The target is an ESAT-6-like protein from Clostridium, possibly a single domain of it: MLRCDITPEELKSSAKIFKSKSDEIMSRISGLKTSVDICGATWQGLGHDAFENKYKTIEKDIRNIAKNLDHIAWELNKTADSLKQADEREKRNFRAIF

The starting binder is a nanobody (VHH), numbered sequentially along the chain: QVQLQESGGGLVQAGGSLRLSCAASGSISVILLMGWYRQAPGKQRELVAHSLLLGSTIYADSVKGRFTISRDNAKNTVYLQMNSLKPEDTAVYYCNADIDTDDGREEEYWGQGTQVTVSS

Modelled complex:
């Protein structure tokens, strides 16, 4: 018997969603960086330097979000595997007792 | 405690290739992110490439199509294959990782750096 309402399959489905969102963020950062560089080539002065420095900080923060979503996906897969093993052990124990 | 050890730097002619390696050792639960930064003389350190735990990658625009990052999770090692090298690629290359250690803390680690010099 499962000790939890969430199945391993539901956890793996959730993991795929977090992985997909991580990949989407990584792809969008690449496109945004290209657009920022084009604007920088036509934009000079102190405002440009301040913008570029702020963008680098924001870009790093967004990359950290993608990293954390990727880590969540990994943890959900690991938990799903653990729950599957525990469920199979309880099924065997139940059959052996009853 | 975790240590990062780079190898593979050196001198190469323009158009040539090098492969950098970085091995992580110590009390590692999982490596969340592993990659490379570089710093040329008089310039700020810049991201070259990094790879996430489940394989997503990002590259600096200046190296796309020429550099390839890869990971060997069994060896806790990241590689940077650098092809079609240009003099502008001359820099100290630093391994960088975000690592979740055995005591449950996530910390950032840096290697000592390896020099890559591309002659024209």
């Amino acid at each position: 018997m499962l000790r939890c309402d969430i199945t391993p399959e539901e956890l793996k489905s959730s993991a795929k969603i977090f992985k997909s969102k991580s990949d989407e963020i990584m792809s969008r950062i690449s496109g945004l960086k290209t657009s920022v560089d084009i604007c920088g080539a036509t934009w000079q002065g102190l405002g440009h330097d301040a913008f570029e420095n702020k963008y680098k900080t924001i870009e790093k923060d967004i990359r950290n979000i993608a990293k954390n979503l990727d880590h969540i996906a990994w943890e959900l897969n690991k938990t799903a595997d653990s729950l599957k093993q525990a469920d199979e052990r309880e099924k065997r124990n139940f059959r052996a007792i009853f | 405690q975790v240590q990062l050890q780079e190898s593979g730097g050196g001198l190469v002619q323009a158009g040539g290739s090098l492969r950098l390696s970085c091995a992580a050792s110590g009390s590692i639960s999982v490596i969340l992110l592993m990659g490379w930064y570089r710093q040329a003389p008089g310039k700020q350190r810049e991201l070259v490439a990094h790879s996430l735990l489940l394989g997503s990658t990002i590259y600096a625009d200046s190296v796309k199509g020429r550099f390839t990052i890869s990971r060997d999770n069994a060896k806790n090692t990241v590689y940077l294959q650098m092809n079609s090298l240009k003099p502008e690629d001359t820099a100290v290359y630093y391994c960088n990782a975000d690592i979740d250690t055995d005591d449950g803390r996530e910390e950032e680690y840096w290697g000592q750096g390896t020099q890559v010099t591309v002659s024209s």

All structures and binding effects described here are computed, and none has been measured.

## Mutant 1: L52->S

L52->S versus the starting design: weaker predicted binding. In the binder's CDR2, L52 rests against the target's M26, A66, K67 and D70. With serine there, the binder cannot be placed reliably, so the new contacts are unknown. A small polar side chain probably cannot cover the surface that leucine does. The starting design remains the current lead.

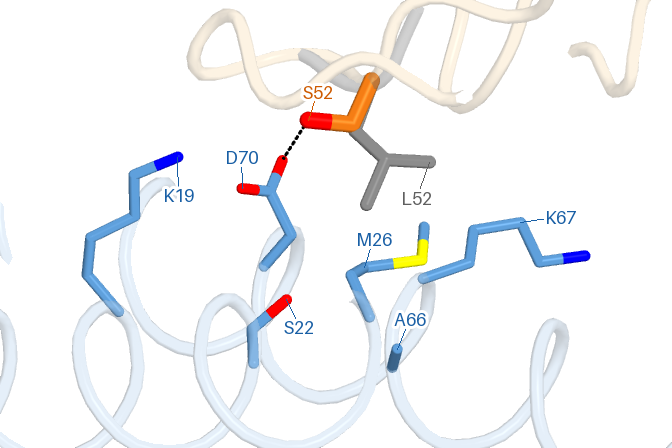
L52->S near the target's M26, A66, K67 and D70, with the old side chain gray, the new one orange and target residues blue. Dashes in these pictures mark polar contacts in a single prediction; the text goes by what most predictions agree on, which may be fewer bonds.

## Mutant 2: L53->I and D98->P

If you make L53->I and D98->P, predicted binding drops sharply. In the current lead, L53 lies against the target's W74 and hydrogen-bonds through its backbone to D70, while D98 in CDR3 forms a salt bridge with the target's K67. The mutant's binding geometry is uncertain. Proline removes a charge and constrains the backbone, but either swap could be responsible, and neither is kept.

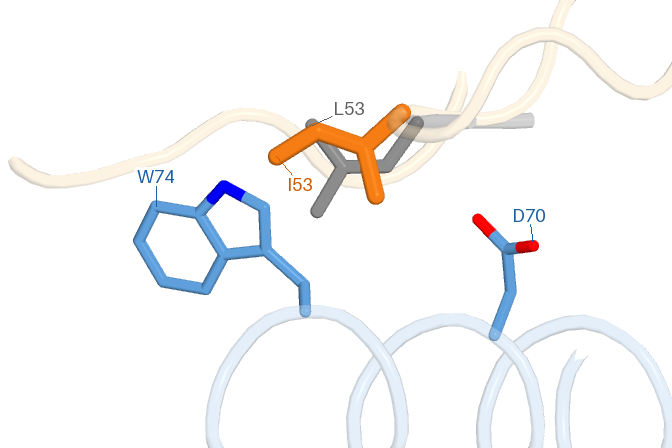
L53->I beside the target's D70 and W74.

## Mutant 3: L32->P and L53->S

Computed for L32->P with L53->S: much weaker binding. L32 in CDR1 normally touches the target's K67 and H71, and L53 covers the target's W74. Again, no dependable arrangement emerges. Proline may distort CDR1, and serine offers little to an aromatic ring, though their effects cannot be separated. The current lead stands.

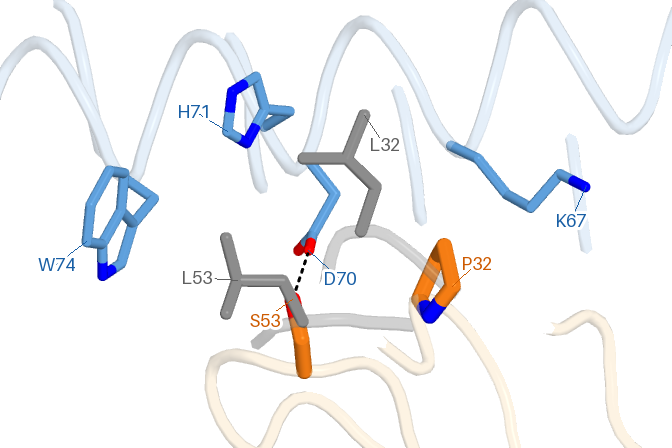
L32->P and L53->S with the target's K67, D70, H71 and W74.

## Mutant 4: L32->S and H50->D

Modeling suggests that, with L32->S and H50->D, the binder roughly retains its affinity. S32 still touches the target's K67 but loses leucine's contact with H71. In CDR2, H50 only grazes the target's R63, whereas D50 forms a salt bridge with it. A gain may be offsetting a loss, or both swaps may matter little. Neither is adopted.

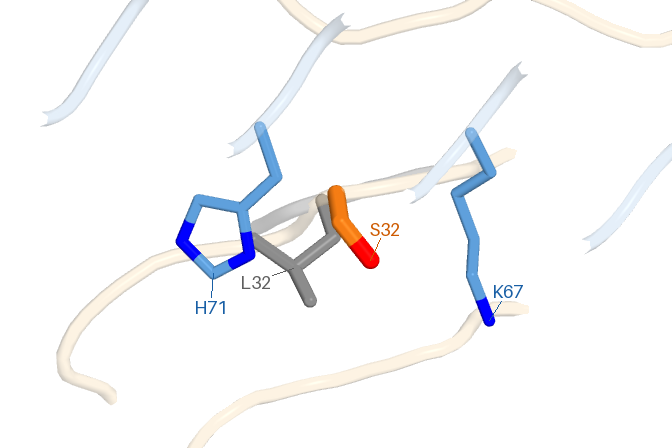
L32->S near the target's K67 and H71.

## Mutant 5: I58->L

I58->L versus the current lead: stronger predicted binding. In CDR2, I58 sits against the target's M26, I29 and R63. Leucine keeps I29 and R63 but leaves M26, so the contacts alone do not explain the gain. Moving the side chain's branch one carbon outward may give a more comfortable fit with the same hydrophobic character. This mutant becomes the current lead.

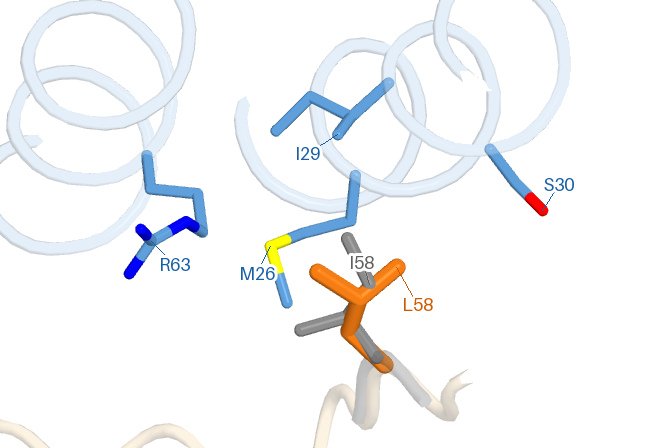
I58->L among the target's M26, I29, S30 and R63.

## Mutant 6: L53->F and L58->Q

Make L53->F and L58->Q, and predicted binding goes down. F53 preserves the contacts with the target's D70 and W74. Q58 trades nonpolar contact with the target's I29 and R63 for hydrogen bonds to E59 and R63, and the binder's L33 now also reaches R63. Polar groups pay a price for leaving water, so the new bonds may not make up for the lost packing. The larger F53 could also be at fault. Both swaps are dropped.

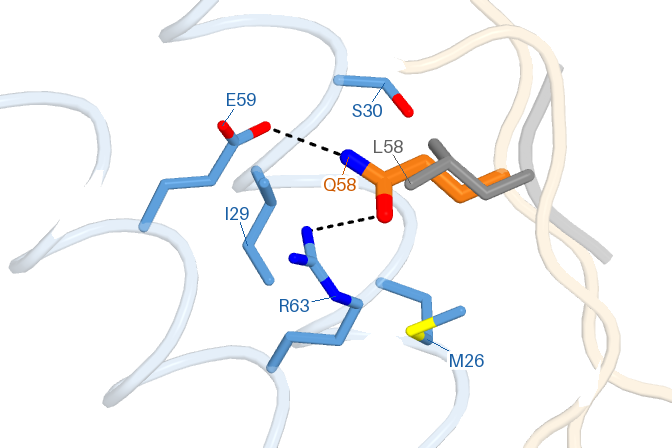
L58->Q with the target's M26, I29, S30, E59 and R63.

## Mutant 7: E108->Y

The computed result for E108->Y is weaker binding. E108 in CDR3 forms a salt bridge with the target's K60, while tyrosine finds no lasting partner. The likely cost is a lost charge pair with nothing to replace it, and E108 stays.

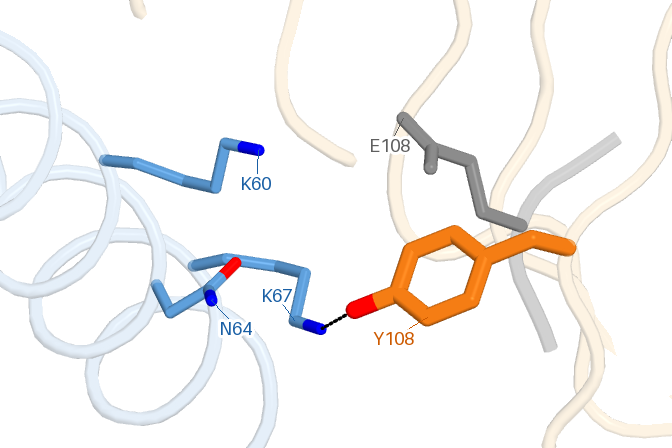
E108->Y near the target's K60, N64 and K67.

## Mutant 8: L54->K and L58->Y

With L54->K and L58->Y, the modeled binder loses affinity. L54 in CDR2 normally contacts the target's K19, D70, A73 and W74, and L58 meets I29 and R63. The mutant docks differently, with K54 just brushing the target's T7 and Y58 against I17. Lysine could be repelled by the target's K19, or tyrosine could be too bulky for the original site. Neither swap goes forward.

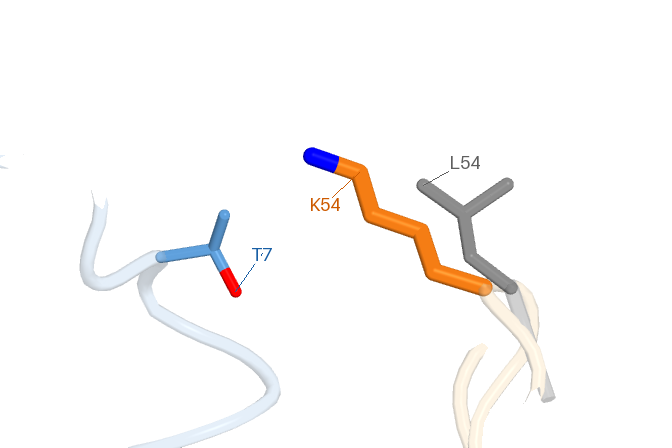
L54->K near the target's T7, with the old binder superimposed on the new pose.

## Mutant 9: L54->Q

L54->Q versus the current lead: tighter predicted binding. Glutamine gives up the target's A73 but still lies against K19, D70 and W74 and keeps the backbone hydrogen bond to D70. Its amide adds hydrogen bonds to both the side chain and the backbone of D70. This spot appears to suit a neutral residue that can add polar bonds while preserving most of the packing. The mutant, carrying L58 and Q54, is now the current lead.

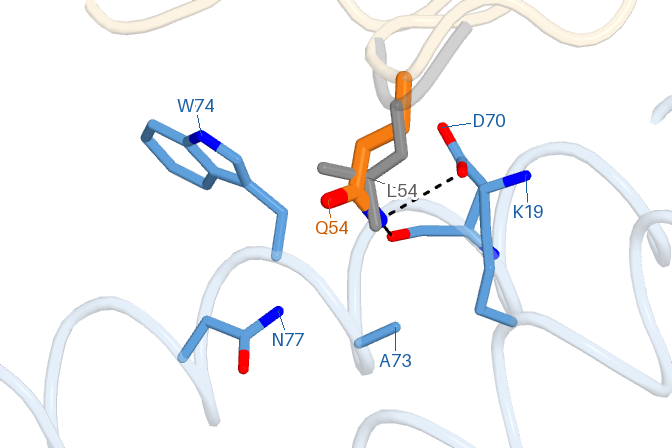
L54->Q beside the target's K19, D70, A73, W74 and N77.

## Mutant 10: L52->I

If you make L52->I, binding is expected to fall. Isoleucine keeps the target's M26, K67 and D70 but no longer reaches A66. Elsewhere, the binder's Q54 gains a backbone hydrogen bond to the target's K19, while S56 and D61 settle against the target's M26 and T34. These additions evidently do not compensate, which suggests that shape matters at position 52 as well as hydrophobicity. L52 stays.

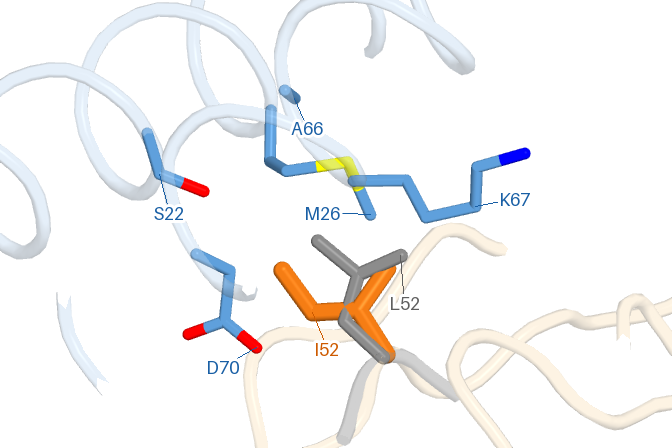
L52->I among the target's S22, M26, A66, K67 and D70.

## Mutant 11: E106->Y

Computed for E106->Y: looser binding to the target. E106 in CDR3 joins the binder's D98 in pairing with the target's K67. Tyrosine abandons that salt bridge and leans on the target's H71 instead. The ring contact seems to be worth less than the charge pair, and the current lead is unchanged.

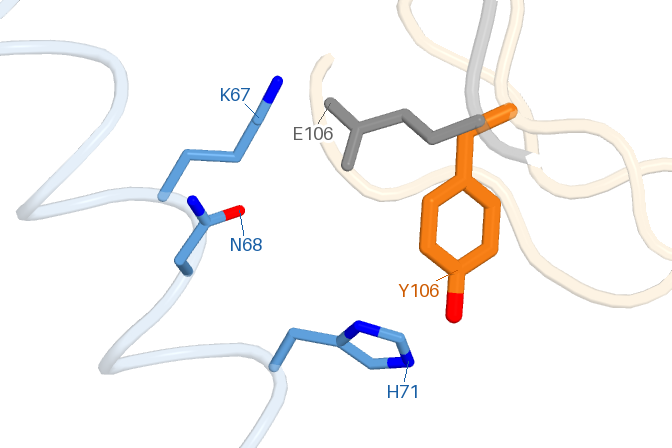
E106->Y with the target's K67, N68 and H71.

## Mutant 12: L58->G

Modeling indicates that L58->G costs the binder affinity. In the current lead, L58 covers the target's I29, S30 and R63. Glycine has no side chain and only skims M26, although the binder's H50 picks up contact with that methionine. Leaving the patch uncovered probably accounts for the loss, and glycine may also loosen the backbone. L58 is retained.

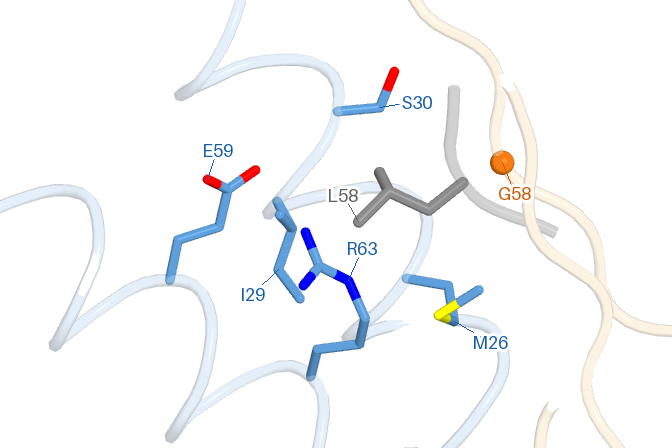
L58->G near the target's M26, I29, S30, E59 and R63.

## Mutant 13: L33->A and D102->E

L33->A with D102->E versus the current lead: stronger predicted binding. Position 33 in CDR1 touches the target's K67 as either leucine or alanine, and position 102 in CDR3 has no persistent target contact with either acid. The contacts therefore leave the gain unexplained, and neither swap can be credited alone. Both pass into the new current lead.

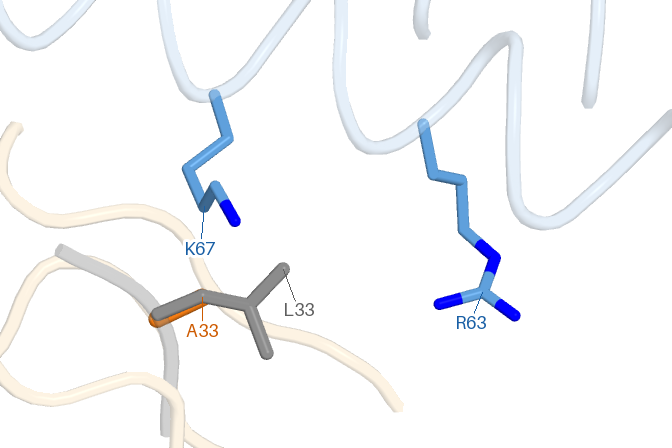
L33->A beside the target's R63 and K67.

## Mutant 14: L52->Y

Make L52->Y, and predicted binding falls steeply. Tyrosine keeps the target's M26 and K67 but loses A66 and D70. The disturbance spreads along the binder: H50 leaves the target's R63, L58 leaves S30, and Q54 loses a hydrogen bond to D70. In exchange, L53 touches the target's H71 and S56 hydrogen-bonds to K19 and D23. The ring is probably too large for this site and shifts CDR2. The swap is discarded.

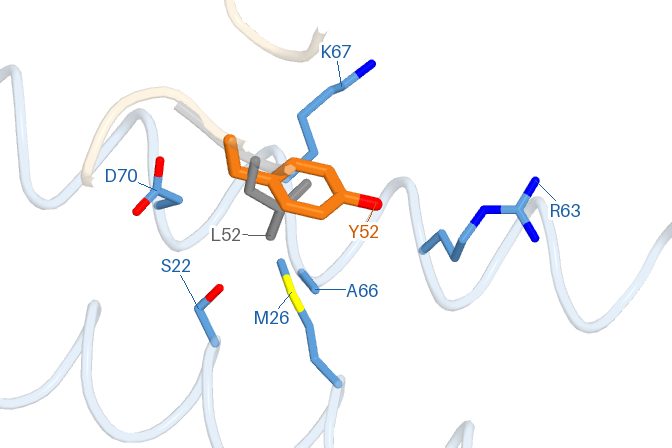
L52->Y among the target's S22, M26, R63, A66, K67 and D70.

## Mutant 15: L53->I

The calculation for L53->I, this time alone, gives weaker binding. Like leucine, isoleucine touches the target's W74 and keeps the backbone hydrogen bond to D70, so the contacts offer no explanation. Branching next to the backbone may subtly worsen the fit. The current lead holds.

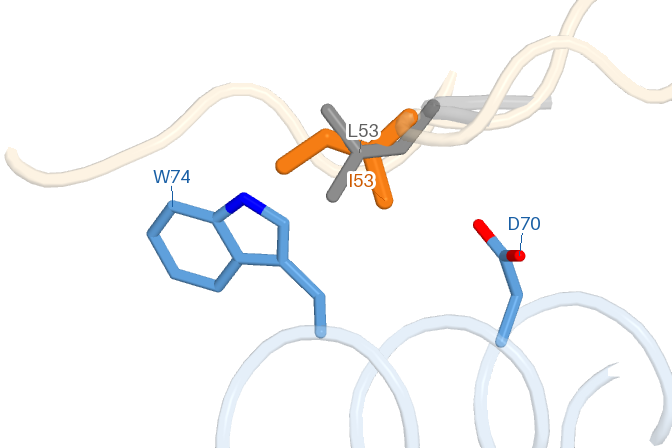
L53->I next to the target's D70 and W74.

## Mutant 16: L53->V

Upon L53->V, the binder is modeled to lose affinity. Valine keeps leucine's contacts with the target's D70 and W74, but the neighboring Q54 loses its side-chain hydrogen bonds to D70, while the binder's S56 gains bonds to the target's K19 and D23. Valine branches at the same carbon as isoleucine, which supports the idea that this shape suits the loop less well. L53 stays.

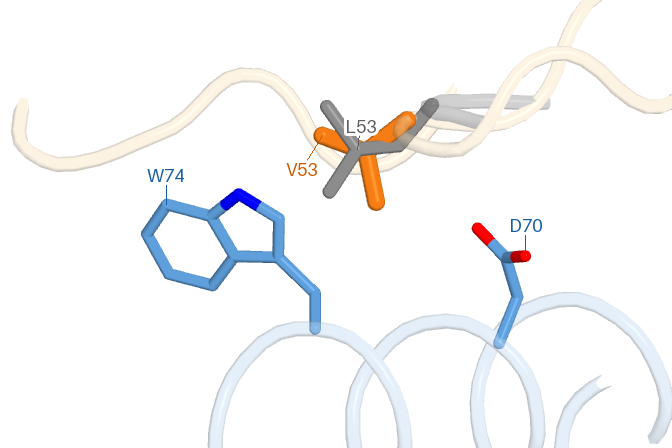
L53->V against the target's D70 and W74.

## The final design

Mutant 13 is the best design overall, carrying L33->A, L54->Q, I58->L and D102->E. It is predicted to bind far better than the start, with moderate confidence in the modeled interface.

Its sequence is: QVQLQESGGGLVQAGGSLRLSCAASGSISVILAMGWYRQAPGKQRELVAHSLLQGSTLYADSVKGRFTISRDNAKNTVYLQMNSLKPEDTAVYYCNADIDTEDGREEEYWGQGTQVTVSS

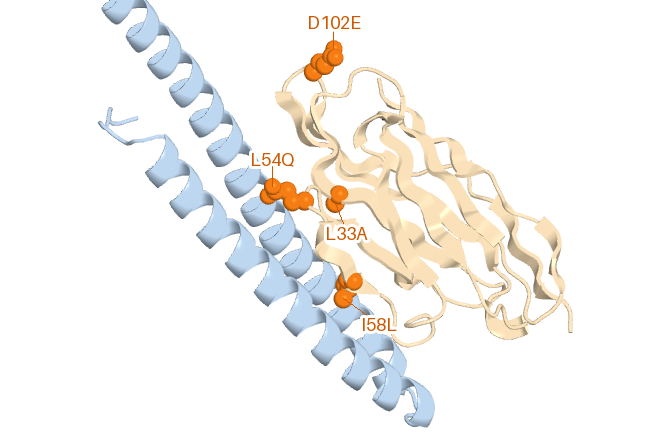
The final complex, with the target pale blue, the binder pale orange and the side chains that differ from the start shown as orange spheres.

## What this target wants

The predictions favor a closely fitted CDR2 on the target's helices. Leucine is preferred at binder position 52, against the target's M26, A66, K67 and D70; at 53, against W74; and at 58, against I29, S30 and R63. Even isoleucine does less well at all three. At binder position 54, glutamine is favored, apparently because it hydrogen-bonds to the target's D70 while still touching K19 and W74.

In CDR3, the models favor acids facing the target's lysines: E106 with K67 and E108 with K60. The binder's D98 also pairs with K67, though it is never changed alone. CDR1 adds contact with the target's K67, H71 and W74, and alanine suffices at binder position 33, at least alongside E102.

The predictions argue against shrinking or enlarging L52, shortening L53 to valine, removing the side chain at 58, or trading the CDR3 salt bridges for tyrosines. Proline at binder position 32 or 98 and lysine at 54 are also suspect, though each appears only alongside another swap.